# Fitting a nanobody to the sulfur relay protein TusB/DsrH

A surface on which a helix gives way to a β-strand poses a mixed chemical problem. Hydrophobic side chains lie beside charged and polar groups, and a binder must cover the former without stranding the latter away from water. Such a surface occurs near the C-terminus of the Acinetobacter sulfur relay protein TusB/DsrH, the target here. All structures and binding changes were predicted by computer, with none measured in the lab.

Target: MENQIYLIQSDYLKTQIHLSSLSQIADKTDPIILMGEAALHYNSSSLHIFENVYVLQADKLLVNMEMLPSNLKFIDYQQFAKIILQSKHCIRLN

Starting nanobody: QVQLVETGGGLVQAGGSLRLSCVASGGFSGAIAIGWFRQAPGKERDFVAGIFSGIGNTYYQDSVKGRFTISRDNAKNTVYLQMNSLKPEDTAVYYCKAMYAGNPYSPEQSDVWGRGTLVTVSS

The two are predicted to dock like this:
Amino acid sequence: MENQIYLIQSDYLKTQIHLSSLSQIADKTDPIILMGEAALHYNSSSLHIFENVYVLQADKLLVNMEMLPSNLKFIDYQQFAKIILQSKHCIRLN
Amino acid sequence: QVQLVETGGGLVQAGGSLRLSCVASGGFSGAIAIGWFRQAPGKERDFVAGIFSGIGNTYYQDSVKGRFTISRDNAKNTVYLQMNSLKPEDTAVYYCKAMYAGNPYSPEQSDVWGRGTLVTVSS
């Protein structure tokens, strides 16, 4: 079965709230994609349970490369489109 | 409700070409990504090619890379799959898919599929 994908596109403060909610509604195998200011939360404890957390290469400057969590991966737009299209559901939090 | 209609399938000799079209009722506005999948007899539906709606980046399954091209014509609300150098293993029903974002508090079906168009490649 295809996973449910979560796109987090909120500003810094709203993202904190969304990530707390995410731990209640998302499966640990669901891809979590942090976009824009949301990527500043790459190291949030709310994300530790998820197997696949993604940040776009275009947002790489928002992430401290020295302290990357093991579950965080950078993806380009081509990989992003593949992830989206292979899923049954895509939910945006903004 | 968005509905997707594929056309352009048919019978073609190996080495030949076909262009598939996917037209969206009401257009592709709001779609995050649009793509093509195919299902060969007795097989599961496999990803073929996709296009990201933003800047138009494309992705292809390795077996079709260099032979197939996905493209979009916004004025015609159409996504195309140009299939060149066709092989018998390309024989399948080809499906168009569009992915839309859902609401987390009122989740709805995010994907939309066409009914498919048959492509048969004879040797």

Residues are numbered sequentially along each chain, without an antibody numbering scheme. The starting nanobody could not be placed on the target with confidence. Each round mutated the best design so far and was judged against it.

## Round 1: I55V and M99L

I55V in CDR2 and M99L in CDR3 were together predicted to be deleterious. Both preserved hydrophobic character, but neither parent nor variant had a reliable pose, so contacts could not explain the result. The starting design was retained.

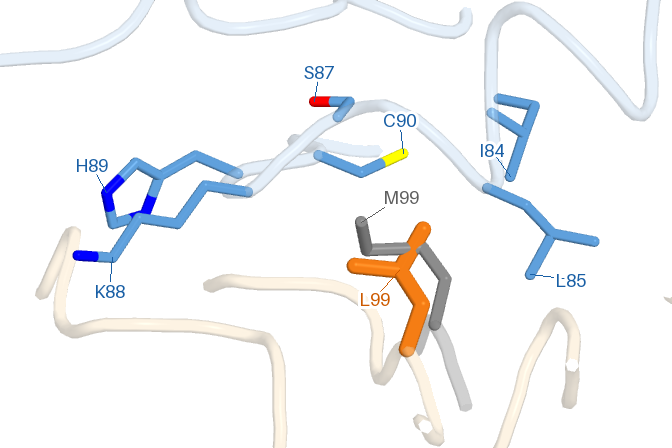
M99L near target I84, L85 and S87 to C90, with the old side chain gray, the new one orange and target residues blue. Throughout, dashed lines are the polar contacts of just the one model drawn; the text goes by what most predictions agree on, which may be fewer bonds.

## Round 2: G102V

G102V, in CDR3, was computed to be highly favorable and was carried forward. A confident complex emerged, in which the backbone of V102 hydrogen-bonded to the backbones of target C90 and R92. Glycine can make the same bonds, but it is flexible, whereas β-branched valine prefers an extended conformation. Valine may therefore have prepared the loop to pair with the target's strand.

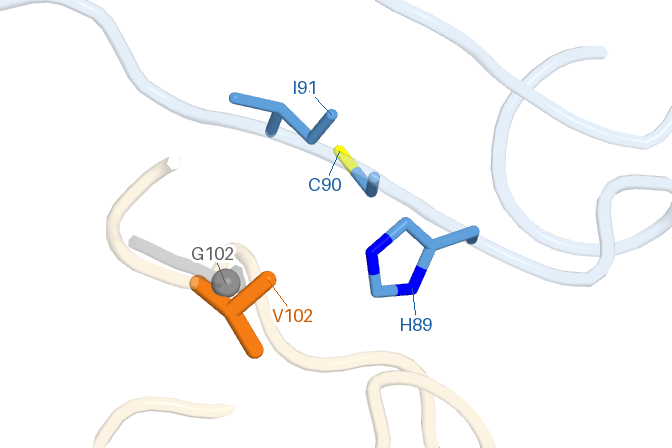
G102V beside target H89, C90 and I91.

## Round 3: S110F

The CDR3 mutation S110F was predicted to be strongly deleterious and was discarded. Serine had rested against target H89 and C90 and hydrogen-bonded to the C90 backbone. With phenylalanine, the model no longer settled on a pose. A bulky ring probably could not fit so close to the strand.

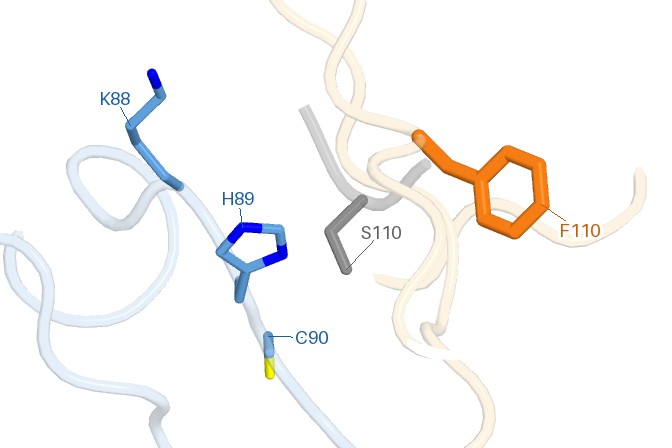
S110F beside target K88, H89 and C90.

## Round 4: T58Q

T58Q, in CDR2, was predicted to be neutral and was not adopted. Both threonine and glutamine hydrogen-bonded to target Q78 through their own backbone, which plausibly left the choice of side chain unimportant.

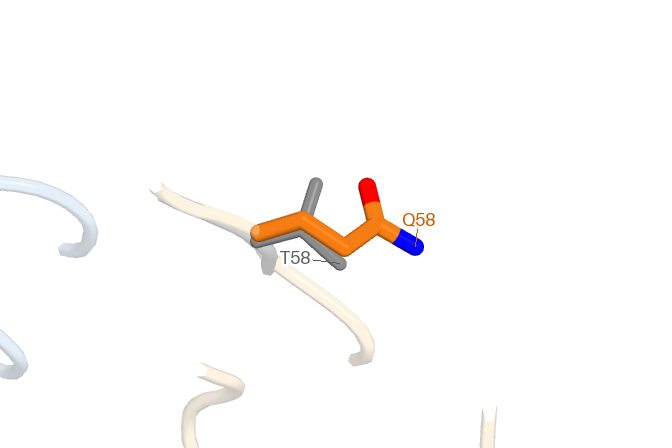
T58Q, with no target residue close enough to be drawn.

## Round 5: M99Q

M99Q, in CDR3, was computed to be unfavorable, so methionine stayed. It had lain against I84 and L85 on the target helix, while glutamine touched only I84. Elsewhere, binder A33 lost target I84, and binder Y59 lost its hydrogen bond to target K82. New contacts from binder K97, A101 and S110 to target L85, C90 and the K88 backbone, respectively, did not compensate. A polar amide was probably a poorer cover for this hydrophobic patch.

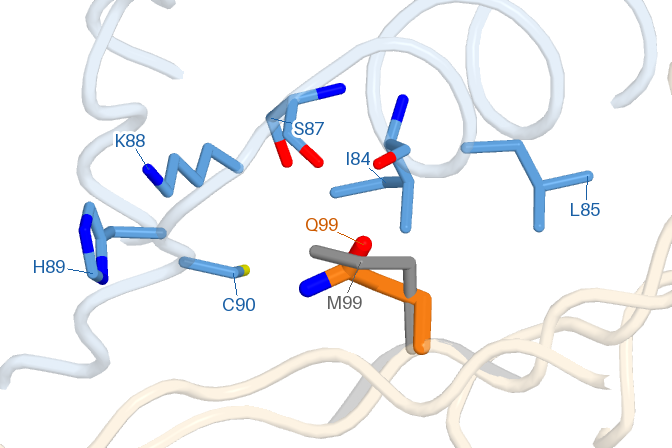
M99Q near target I84, L85 and S87 to C90.

## Round 6: G35M

For G35M, in CDR1, the prediction was strongly deleterious, and the mutation was dropped. Glycine had only grazed target L85, and the methionine variant lacked a dependable pose. The slight contact apparently did not signal room for a long side chain.

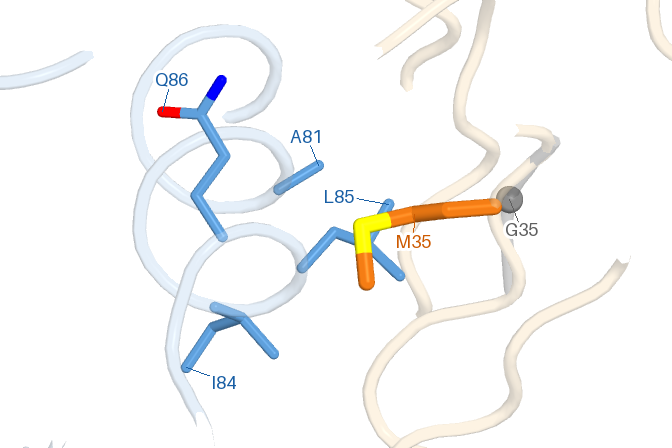
G35M laid onto the earlier design's pose, near target A81, I84, L85 and Q86.

## Round 7: A101P and V102A

The CDR3 pair A101P and V102A was computed to be highly unfavorable and was rejected. Binder A101 had packed against target R92, next to the backbone pairing made by V102, and the variant could not be placed confidently. Proline restricts the backbone and lacks an amide hydrogen, while alanine favors strands less than valine does. Either could have disturbed the pairing, and their effects were not separated.

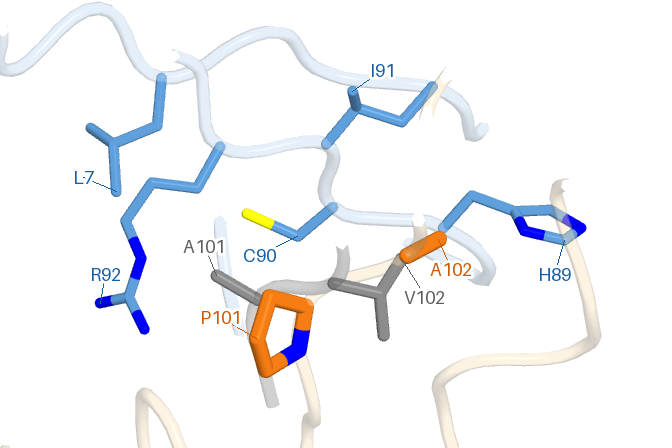
A101P and V102A near target L7 and H89 to R92.

## Round 8: F52L

F52L, in CDR2, was predicted to be strongly beneficial, and the variant became the best design so far. Phenylalanine had contacted target Y77 and F80. Leucine kept both and added A81, while the binder's framework residue F47 gained contact with target Q86. The smaller, more adaptable side chain may have let the nanobody sit more snugly along the helix.

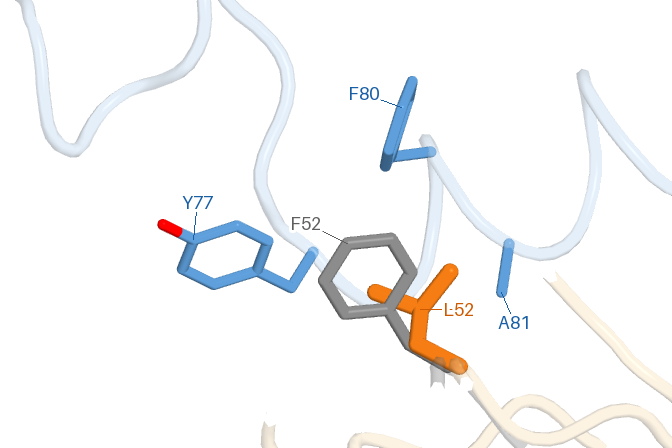
F52L beside target Y77, F80 and A81.

## Round 9: N57A and Y100S

N57A in CDR2 and Y100S in CDR3 were jointly computed to be favorable, and both were kept. Binder position 57 lay against target Y77 before and after, and position 100 still only brushed target C90. Both side chains became smaller, but the unchanged contacts did not explain the gain, and neither mutation could be credited alone.

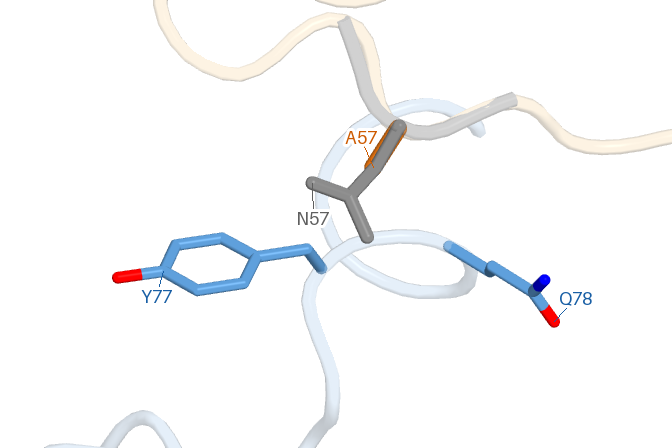
N57A beside target Y77 and Q78.

## Round 10: L52F

L52F, which restored the original CDR2 residue, was predicted to be deleterious, and leucine remained. The ring still met target Y77 and F80 but touched I84 in place of A81. Binder A57 gained contact with target Q78, and binder D111 lost a salt bridge to target K88. Together with round 8, this suggested that leucine fitted the helix better in both sequence backgrounds.

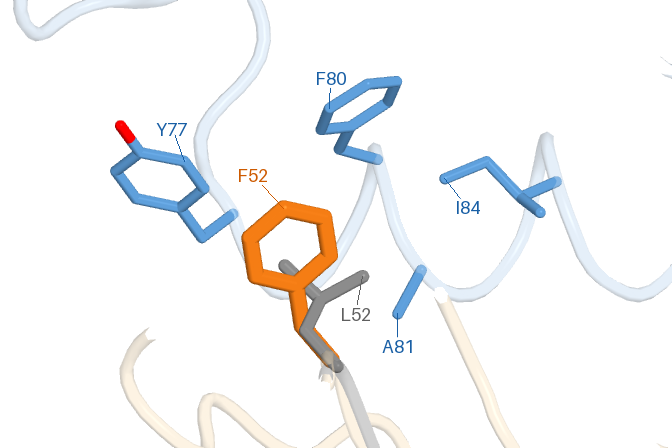
L52F beside target Y77, F80, A81 and I84.

## Round 11: Q109R

The CDR3 mutation Q109R was predicted to be neutral and was set aside. Glutamine had skimmed target K88 and H89, and arginine skimmed only H89. The position seemed too peripheral for the added charge to matter.

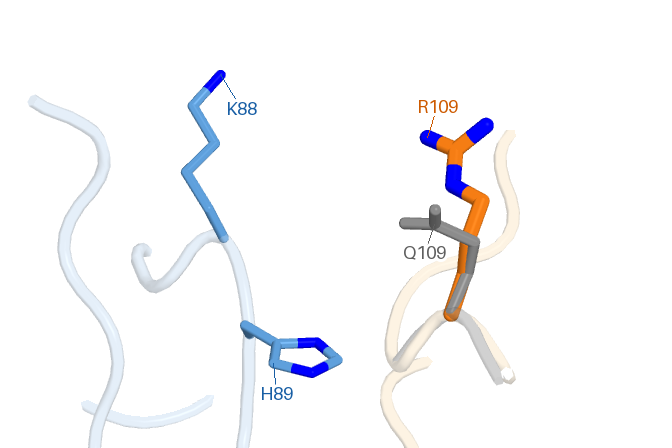
Q109R near target K88 and H89.

## Round 12: I55T

I55T, in CDR2, was computed to make little difference, and isoleucine stayed. Both residues packed against target Y77. Threonine is also β-branched and carries a methyl group, which may have been enough for this contact.

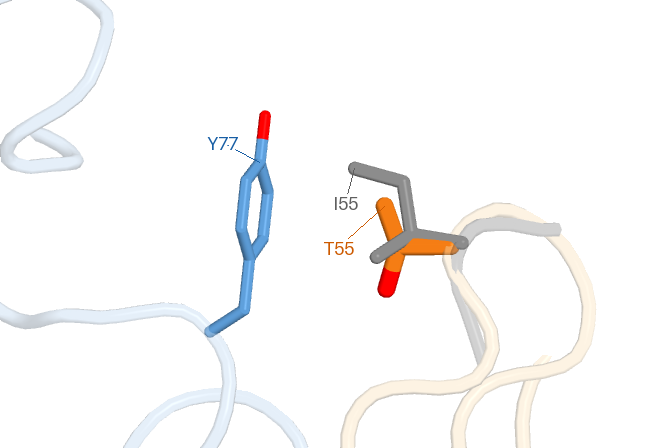
I55T beside target Y77.

## Round 13: D111E

For D111E, in CDR3, the predicted effect was neutral, so aspartate was retained. It had formed a salt bridge with target K88, whereas the longer glutamate merely lay against the lysine. The ion pair apparently contributed little, as is common when water competes for the charges.

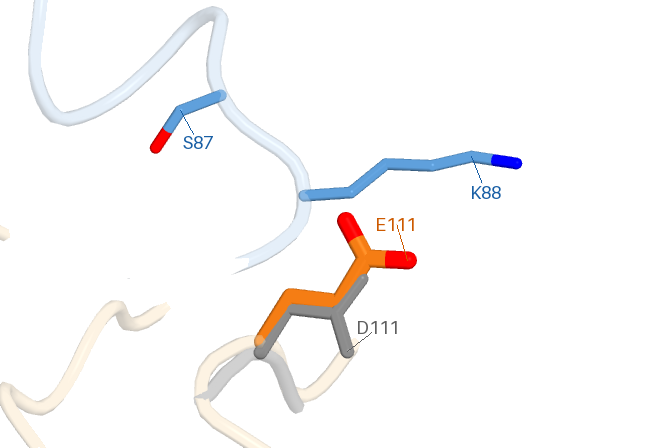
D111E near target S87 and K88.

## Round 14: G35Y

G35Y, in CDR1, was computed to be highly unfavorable and was abandoned. Unlike glycine, tyrosine packed against target L85 and hydrogen-bonded to its backbone. Binder L52 also gained target I84 and L85, and binder I55 gained target F80. However, binder I32 lost target I84, and binder A33 lost both I84 and L85. As with methionine, bulk at position 35 seemed to disrupt the fit, here by displacing its CDR1 neighbors from the hydrophobic patch.

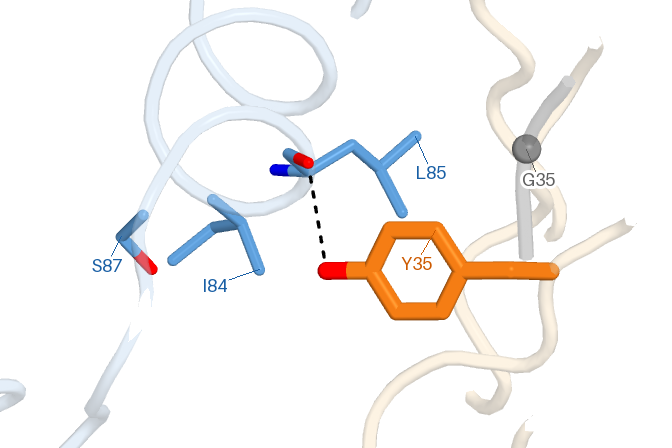
G35Y near target I84, L85 and S87.

## Round 15: P104L

P104L, in CDR3, was predicted to be neutral and was not carried forward. Proline had covered target I91 and L93, and leucine additionally reached target I25. Either nonpolar residue seemed adequate, and the wider contact brought no computed advantage.

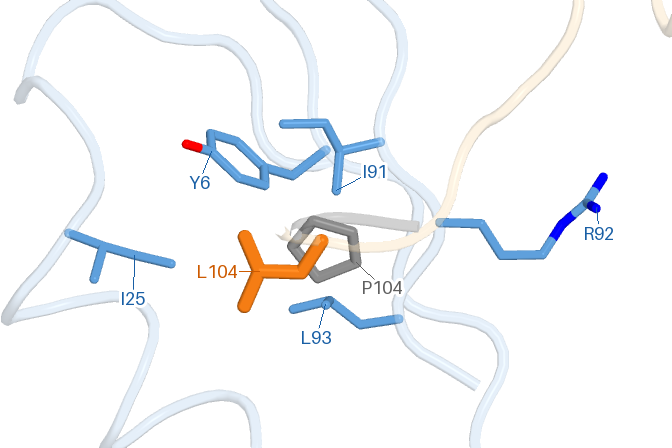
P104L near target Y6, I25, I91, R92 and L93.

## Round 16: S110Q

The model judged S110Q, in CDR3, to be strongly deleterious, and serine stayed. Glutamine kept the packing against target H89 and a hydrogen bond to the C90 backbone, but lost serine's hydrogen bond to H89 and its packing against C90. Binder M99 shifted from target L85 toward K88 and C90, and binder A101 also met C90. Since aromatic and polar replacements both fared poorly, small size probably mattered at position 110.

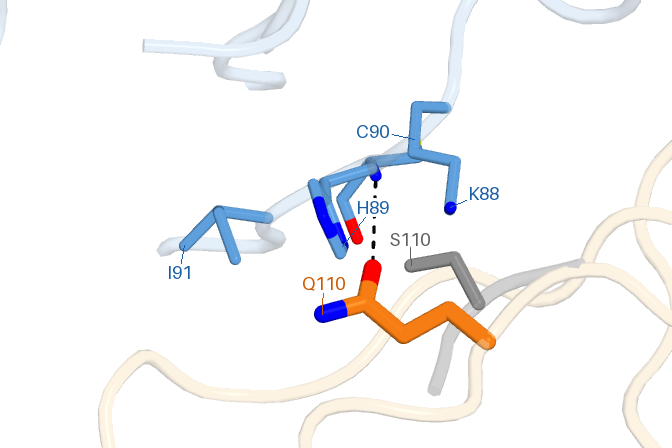
S110Q near target K88, H89, C90 and I91.

## The resulting design

The best design overall came from round 9 and carried F52L, N57A, Y100S and G102V. Its interface was modelled with confidence, and its predicted binding was far better than that of the starting nanobody.

Final nanobody: QVQLVETGGGLVQAGGSLRLSCVASGGFSGAIAIGWFRQAPGKERDFVAGILSGIGATYYQDSVKGRFTISRDNAKNTVYLQMNSLKPEDTAVYYCKAMSAVNPYSPEQSDVWGRGTLVTVSS

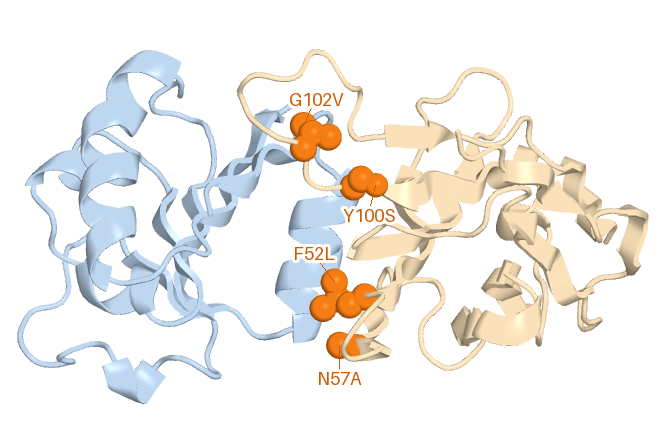
The whole final complex, with the target pale blue, the binder pale orange and side chains that differ from the start as orange spheres.

## What the target asks of a binder

Along the target's strand, the predictions favored backbone pairing with C90 and R92, supported by valine at binder position 102. They also favored a small serine at binder position 110 against target H89 and C90, and accepted proline or leucine at binder position 104 over target I91 and L93.

Along the helix, they favored well-fitted hydrophobic cover. Leucine at binder position 52 suited target Y77, F80 and A81, while binder I32, A33, F37, F47 and M99 surrounded the patch formed by target I84 and L85. Binder Y59 and K97 added hydrogen bonds to target K82 and to the backbone of L85 and S87, respectively. The tested mutations at binder positions 58, 109 and 111, and threonine at 55, mattered little.

The predictions disfavored bulky residues at binder positions 35 and 110, phenylalanine at 52, glutamine at 99, and the combination of proline at 101 with alanine at 102. Overall, they favored side chains that left room for the nanobody to meet both helix and strand.